The target is segregation and condensation protein B.

Target sequence: MSSQKKQKLQINPDQLKQLIEASLFVLGKMVSIKSLKETVLVSFSVTRVKIKAAIEELQQDYQGRGVELVSVAGGYRFQTIEALSPYLQPLWQEKAAKYSRATLETLAVIAYRQPVTRGDIEFVRGVAVSSHTIKSLTDRQWIKTVGHKEVPGRPALYATTTDFLAYFGLERLADLPPLTDTESLEALFSNVNSSSDSNEETGSENTLNTEESTNE

Starting binder: MPESPDDRREREGREFVRAALRGLAKAMKRSVRRLFRPSLHDPGYALYFDLLYFLEAAFGEDVRREFRRFFR

Modelled complex:
Amino acid sequence: MSSQKKQKLQINPDQLKQLIEASLFVLGKMVSIKSLKETVLVSFSVTRVKIKAAIEELQQDYQGRGVELVSVAGGYRFQTIEALSPYLQPLWQEKAAKYSRATLETLAVIAYRQPVTRGDIEFVRGVAVSSHTIKSLTDRQWIKTVGHKEVPGRPALYATTTDFLAYFGLERLADLPPLTDTESLEALFSNVNSSSDSNEETGSENTLNTEESTNE
Amino acid sequence: MPESPDDRREREGREFVRAALRGLAKAMKRSVRRLFRPSLHDPGYALYFDLLYFLEAAFGEDVRREFRRFFR
């Protein structure tokens, strides 16, 4: 109950601006005004109007720099300006965690057939599924146990998690592309086809040609 | 040579797995394209490299190489 017995602190526009700037920098992701009010600004007496004004001032401060502050759906974030993207890409040559084919196939079966047991996965894949594969997916927090099948041995039932949804850019599991989708791997490379499905791109450059892959 | 029931099951399973991998790759591409709006502090740039490695692991280096040309 300390909040009832203490008045909220006052914050001037310059301090507010600094605190918002530091918050966006530290978090490195999109942040809403609501989130700012509920976390870093919780101890201060400040309105949404003043927070938005501070953000707009920050946006002006970053004009002409290599980093910009942008408004996106749901909030605000820092990002690099688009013109620098080709020069910055080599900074990201560091390894991402590599995936084995077995791990990706197992994840794909779980995603589309959940809830499933290890045996169900093995039936679809036609090969044994190691406990290392299951552990790898569990350690990444992409799958979880959601129950047990009522058969002898009571094997665990696996399903995907909210972290899986976030990583794969899904709001809900039903947003997984349908398996009967006639779109081929070539659609992954066609900017024109992607543009017709999405209005989020501001423009398209360097459109890939249709792929003639021998790997398919 | 007639396909046995076991051979058909194996083929159908393989076809399912490939379709599911395409579905996951398509979902990742949608996230990468949304986040490829030049933000290095955005997890989407790290996701771009994860997508490249996903494509290589699932579909081979040729597919990864062609996709990389799309986003250069």

Every structure and binding change described here is a computational prediction, not a measurement.

## Round 1: A20L

Ala20, in the binder's first helix, sits against target Ala108 and Tyr112. The A20L variant is predicted to lower affinity, so the starting binder remains the parent sequence. The model cannot place the variant reliably, but leucine is probably too bulky for a space that suits a methyl group.

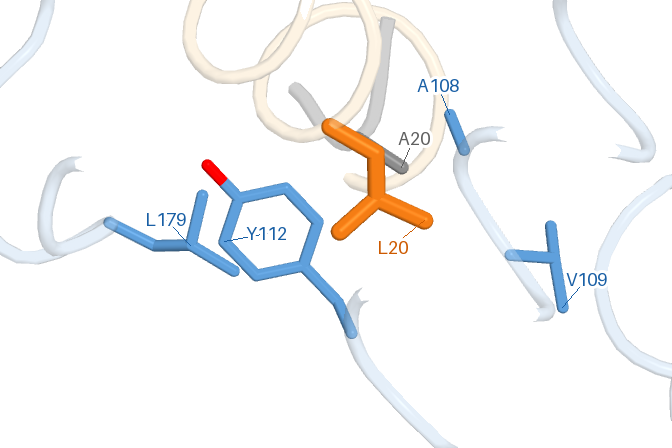
A20L beside target Ala108, Val109, Tyr112 and Leu179, with the old side chain gray, the new one orange and target residues blue. Here and below, any dashes link polar atoms that lie close in one sampled model; the text goes by what most predictions agree on, which may be fewer bonds.

## Round 2: R72K

Arg72, at the binder's C-terminus, only grazes target Gln89. Computed against the parent sequence, R72K is about flat for binding and is not kept. The pose shifts and the lysine finds no lasting partner, suggesting this end contributes little.

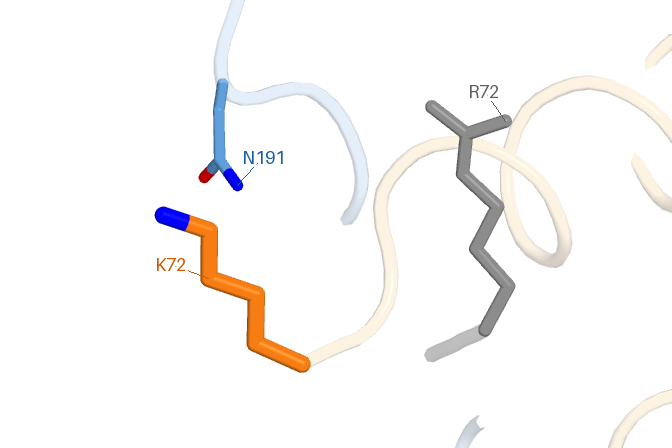
R72K near target Asn191, with the old binder laid onto the new pose.

## Round 3: A27G

Binder Ala27, in helix 1, rests on target Leu170. With A27G, modelled binding holds steady, and the parent sequence stands. Glycine just brushes target Phe168 and Gly169, while in the shifted pose binder Ser31 and Arg34 gain hydrogen bonds that may offset the lost packing.

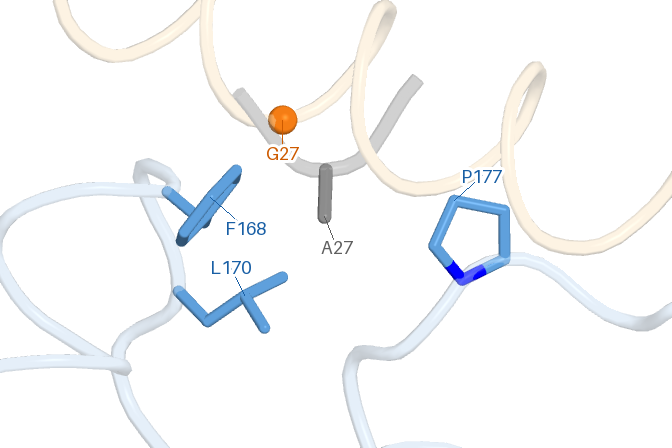
A27G with target Phe168, Leu170 and Pro177.

## Round 4: F16I+L24V

Both swaps fall in helix 1. Binder Phe16 lies among target Val109, Tyr112, Arg113, Val124 and Leu179, and binder Leu24 against target Leu107, Ala108, Phe164 and Phe168. The pair is predicted to weaken affinity and is dropped. No dependable pose emerges. Smaller, β-branched side chains may underfill these sites and suit the helix less well, though neither swap can be singled out.

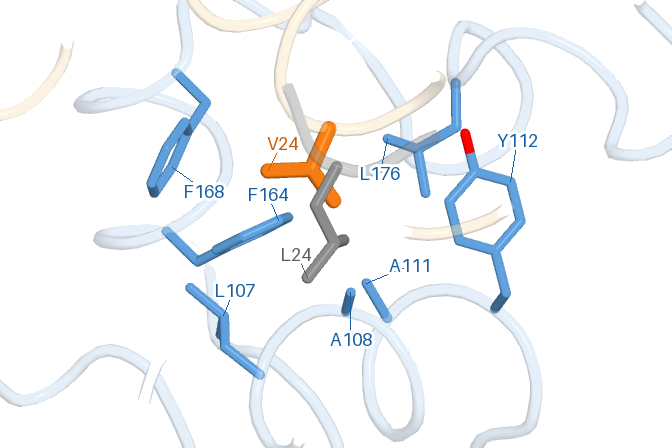
L24V among target Leu107, Ala108, Phe164, Phe168 and their neighbours.

## Round 5: F70R

Binder Phe70, in helix 3, leans on target Phe189. Compared with the parent sequence, F70R computes as positive for binding and is carried forward. Arg70 keeps that contact, forms a salt bridge with target Glu186 and hydrogen-bonds through its backbone to target Asn191. The pose shifts, bringing binder Ala25 onto target Leu188. Arginine likely fits because its aliphatic stem can pack while its tip pairs with the acid.

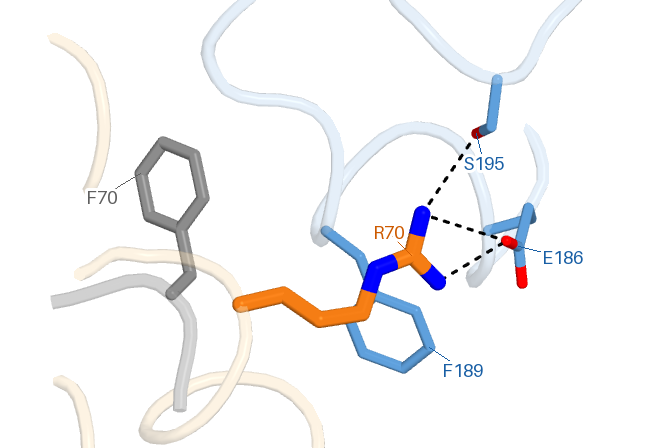
F70R with target Glu186 and Phe189, the old binder laid onto the new pose.

## Round 6: S31H

Binder Ser31, in helix 1, scarcely reaches target Phe168 and Gly169. With S31H, binding rises in the model, and the swap joins the parent sequence. His31 packs against both and hydrogen-bonds to the target backbone at Tyr167 and Gly169, apparently spanning a gap too wide for serine. As the pose adjusts, binder Ala19 and Arg22 also gain hydrogen bonds to target Thr182.

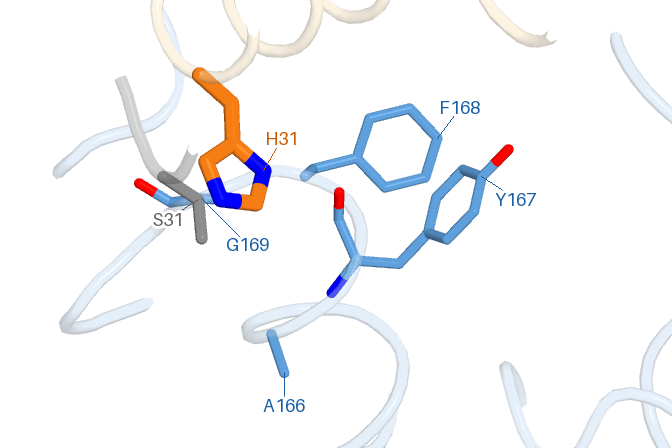
S31H beside target Ala166, Tyr167, Phe168 and Gly169.

## Round 7: R33K

Binder Arg33, in helix 1, touches target Val192. R33K is predicted to preserve affinity and is not adopted. In a shifted pose, the lysine hydrogen-bonds to that valine's backbone, plausibly an even trade.

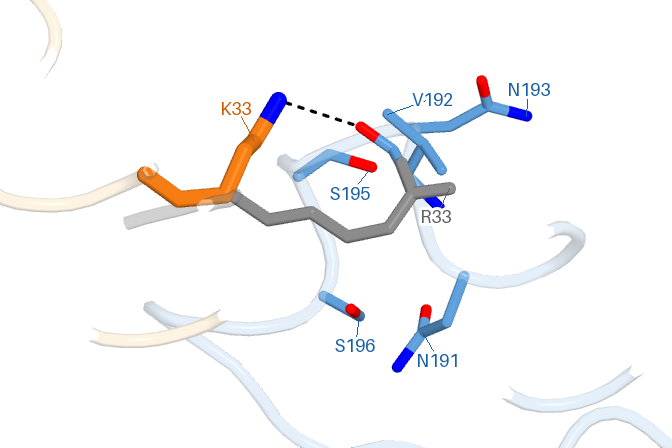
R33K near target Asn191, Val192 and Asn193.

## Round 8: L24P+K26R

In helix 1, binder Leu24 occupies the hydrophobic patch around target Phe164 and Phe168, while binder Lys26 contacts target Pro177 and hydrogen-bonds to the backbone of target Asp181. Against the parent sequence, the computed outcome is strongly negative, and both swaps are discarded. The model settles on no trustworthy pose. Proline is the likelier cause, since it lacks the amide hydrogen a helix needs, but it is not tested alone.

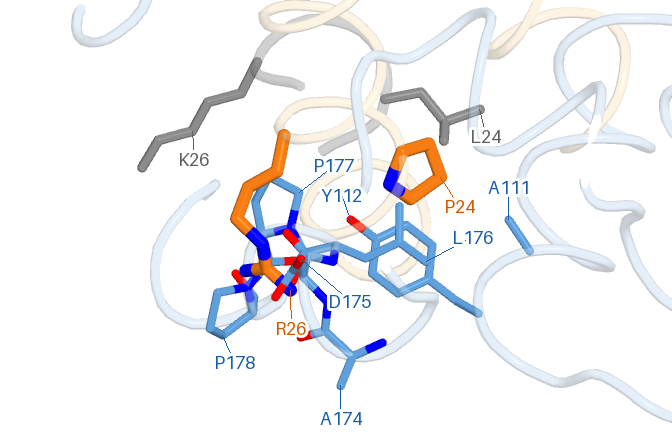
L24P+K26R laid onto the earlier design's pose, near target Ala111, Tyr112, Leu176 and Pro177.

## Round 9: S39G+Y53N

Binder Ser39, in the loop after helix 1, has no stable partner, and binder Tyr53, in helix 2, skims target Ala97. With S39G+Y53N, predicted binding rises sharply, and both swaps are kept.

The Gly39 backbone hydrogen-bonds to target Arg77, while Asn53 bonds to the backbone of target Ala97 and lies against target Tyr99. The pose shifts, and binder Asp42 engages target Thr80 and Trp92. Glycine may let the loop settle, and asparagine may fit where a ring cannot, but their contributions cannot be separated.

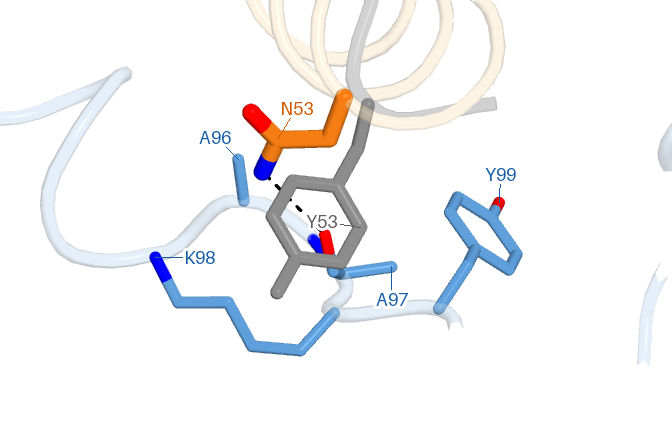
Y53N with target Ala96, Ala97, Lys98 and Tyr99.

## Round 10: K26I

Binder Lys26, in helix 1, now rests only on target Pro177. K26I is predicted to leave affinity about unchanged, so lysine stays. Isoleucine also reaches target Thr182, Ala187 and Leu188, but binder His41, Pro43 and Val63 lose packing elsewhere, perhaps cancelling the gain.

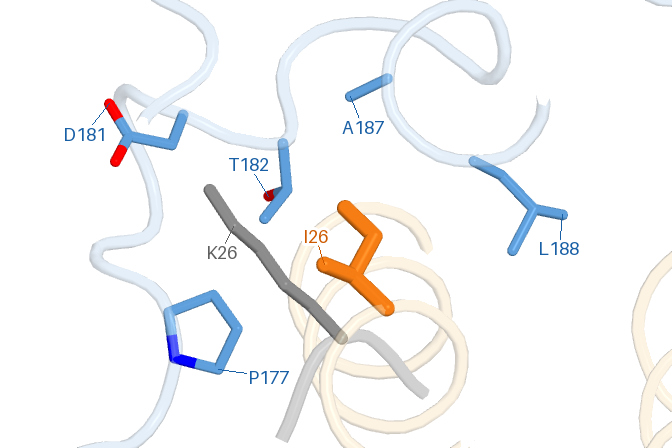
K26I among target Pro177, Thr182, Ala187 and Leu188.

## Round 11: A27V+H41S

Binder Ala27, in helix 1, touches target Pro177. Binder His41, opening helix 2, lies against target Gln79, Ile81 and Glu82 and hydrogen-bonds to target Gln79 and the Thr80 backbone. Computed binding is level with the parent sequence, which is retained. Val27 adds target Phe168 and Leu170, whereas Ser41 nearly loses contact. A gain may balance a loss, or neither swap may matter much.

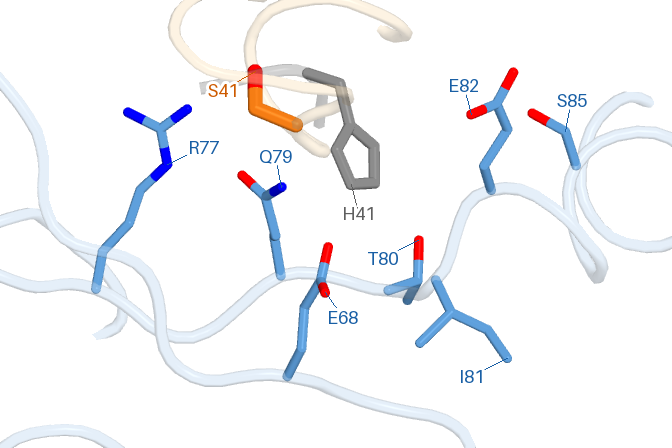
H41S near target Arg77, Gln79, Thr80, Ile81 and Glu82.

## Round 12: Y45F+F54E

In helix 2, binder Tyr45 contacts target Ser85 and Trp92, and binder Phe54 nestles against target Tyr99, Leu104 and Phe168. With both swaps, modelled binding drops steeply, and neither is kept.

The pose shifts, and Phe45 retains only target Trp92. Glu54 keeps target Leu104 and forms a salt bridge with target Arg101, but loses the aromatic partners. Binder Ala19 and Arg22 also release target Thr182. Putting a charge in a hydrophobic site probably costs more than the salt bridge repays, though Y45F may contribute.

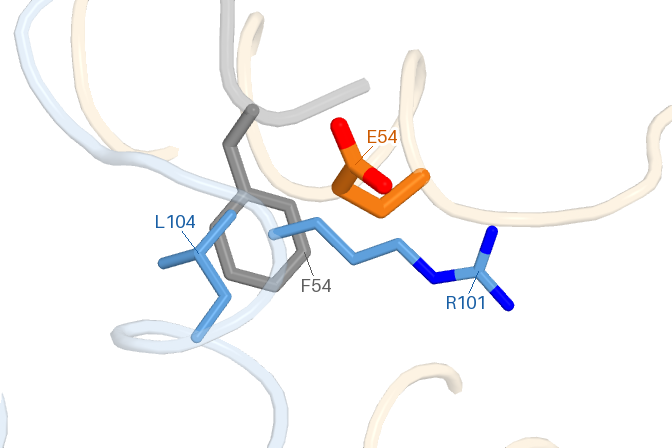
F54E with target Arg101 and Leu104, the old binder laid onto the new pose.

## Round 13: G13L+G39Q

Binder Gly13, in helix 1, hardly meets target Val124, and the backbone of Gly39, in the binder's loop, bonds to target Arg77. The variant is predicted to reduce affinity and is set aside. Leu13 reaches target Phe123 and Val124, while Gln39 hydrogen-bonds to target Glu68 and touches target Glu82. However, binder Val17 loses target Arg125, and binder His41 trades contacts with target Thr80 and Glu82 for Arg77. Added bulk at either site may unsettle its neighbours.

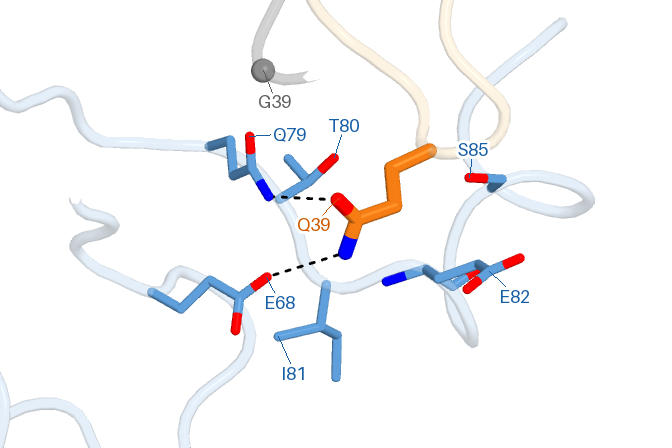
G39Q with target Glu68, Gln79 and Glu82, the old binder laid onto the new pose.

## Round 14: R22L

Binder Arg22, in helix 1, runs along target Thr182, Ser184 and Leu185, hydrogen-bonding to the threonine's backbone. Relative to the parent sequence, R22L computes as neutral and is not retained. Leu22 keeps only target Leu185, but new hydrophobic contacts from binder Leu55 and Val63 may compensate.

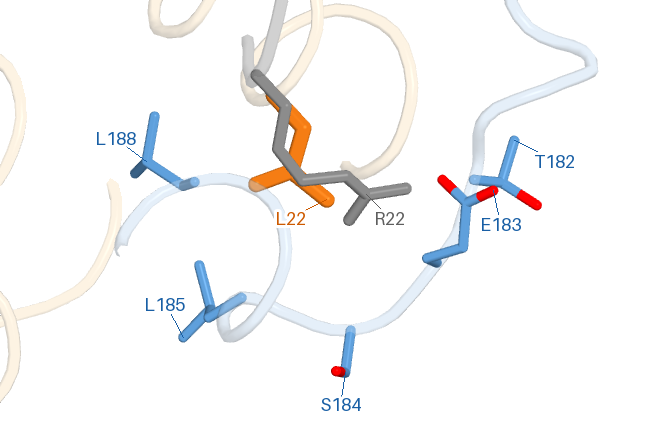
R22L beside target Thr182, Ser184, Leu185 and Leu188.

## Round 15: P38E+R68Q

Binder Pro38, ending helix 1, has no persistent contact, and binder Arg68, in helix 3, only brushes target Gln89, Gln93 and Glu212. With P38E+R68Q, binding rises in the model, and both enter the parent sequence. Glu38 merely grazes target Val72 and Gln68 has no steady partner, so their own contacts do not explain the gain. It may be indirect, since the backbones of binder His41 and Asp42 now hydrogen-bond to target Gln79.

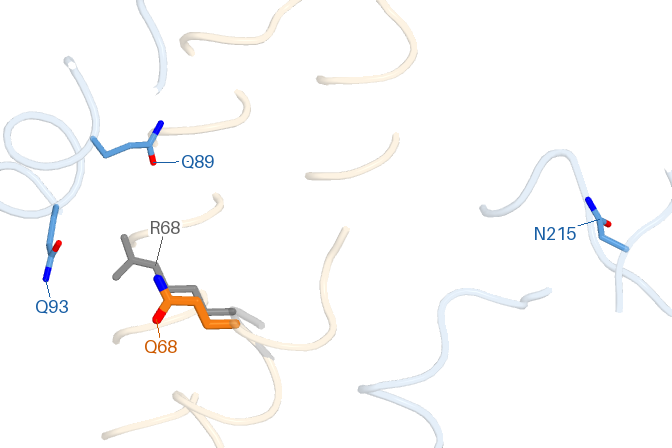
R68Q with target Gln89, Gln93 and Asn215.

## Round 16: R33G

Binder Arg33, in helix 1, now hydrogen-bonds to target Asn191. R33G is predicted to maintain affinity, and the parent sequence stays. Glycine makes no lasting contact, while binder Lys29 and Phe71 pick up target Val192. As with R33K, the arginine appears dispensable.

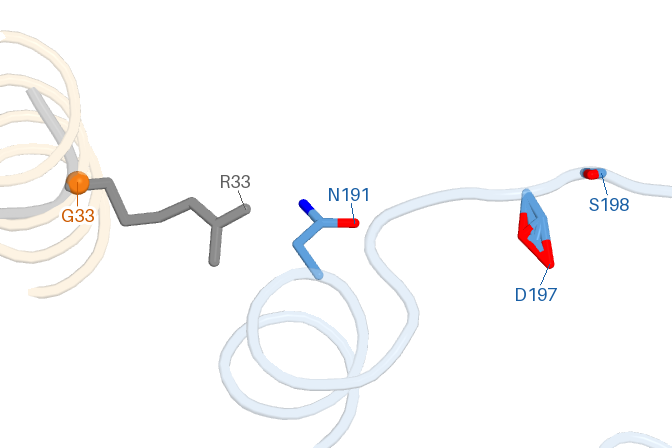
R33G near target Asn191, Asp197 and Ser198.

## Round 17: F16L+R22L

In helix 1, binder Phe16 still fills its site around target Val109 and Tyr112, and binder Arg22 lies along target Thr182, Ser184 and Leu185. Computed against the parent sequence, the pair is flat for binding and is not kept. Leu16 holds only target Arg113 and Val124, while Leu22 keeps the arginine's packing without its hydrogen bond. Since R22L alone is also neutral, position 16 seems to tolerate leucine. That hints at L24V as the problem in round 4, although isoleucine at 16 could behave differently.

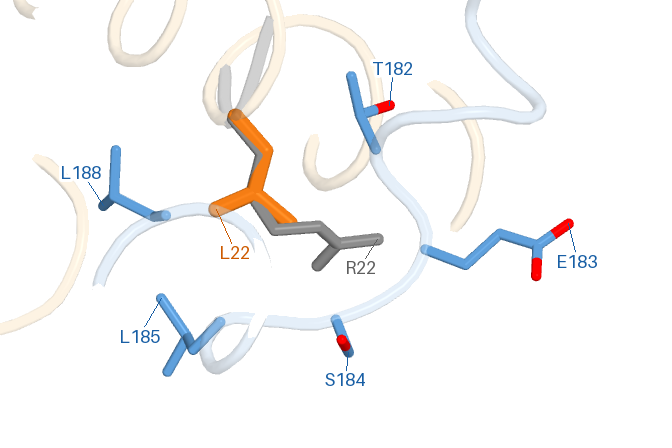
R22L with target Thr182, Glu183, Ser184 and Leu185.

## Round 18: D50W

Binder Asp50, in helix 2, hydrogen-bonds to target Tyr167 and the backbone of target Ala97. With D50W, predicted binding holds steady, and aspartate stays. Tryptophan touches both residues and adds target Tyr99, Trp142 and Phe168, while binder Asn53 and Phe54 lose target Tyr99. Broader packing seems roughly to repay the lost hydrogen bonds and contacts.

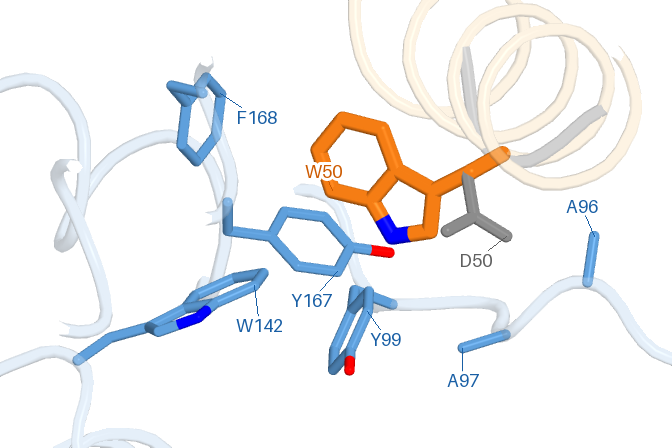
D50W among target Ala97, Tyr99, Trp142, Tyr167 and Phe168.

## What the target wants

The best design carries S31H+P38E+S39G+Y53N+R68Q+F70R. It is predicted to bind far better than the start, with a confidently modelled interface.

Final binder: MPESPDDRREREGREFVRAALRGLAKAMKRHVRRLFREGLHDPGYALYFDLLNFLEAAFGEDVRREFQRRFR

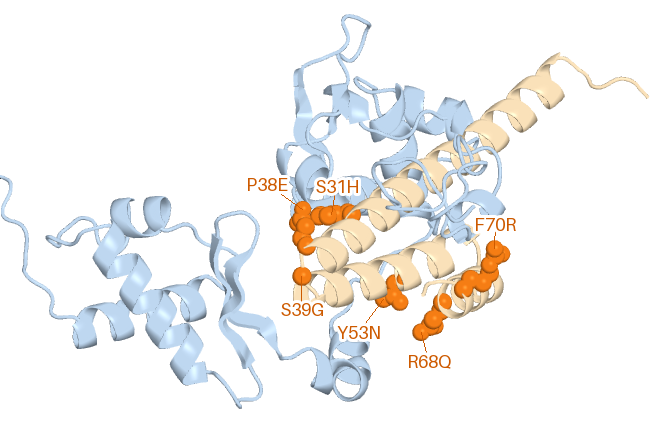
The whole final complex, with the target pale blue, the binder pale orange and side chains that differ from the start as orange spheres.

The predictions favor a hydrophobic face on binder helix 1, set against the target surface around Ala108, Tyr112 and Phe168. That means phenylalanine or leucine at 16, a small residue at 20 and leucine at 24, supported by the untested Val17, Leu21 and Met28. Binder Phe54 extends this face from helix 2 and is probably best kept hydrophobic.

Around that core, they favor polar binder residues that both pack and bond: His31 at the target backbone near Gly169, and Arg70 at target Glu186 and Phe189. Binder Gly39 with Asn53, and Glu38 with Gln68, are supported only as pairs. Binder positions 22, 26, 27, 33, 41, 50 and 72 accept at least some change, and extra contacts there bring no clear predicted gain.

The predictions argue against bulk at binder position 20. Less directly, because the evidence comes from paired swaps, they also disfavor proline at 24, β-branched residues at 16 and 24 together, an acid at 54, and replacing both Gly13 and Gly39 with larger residues.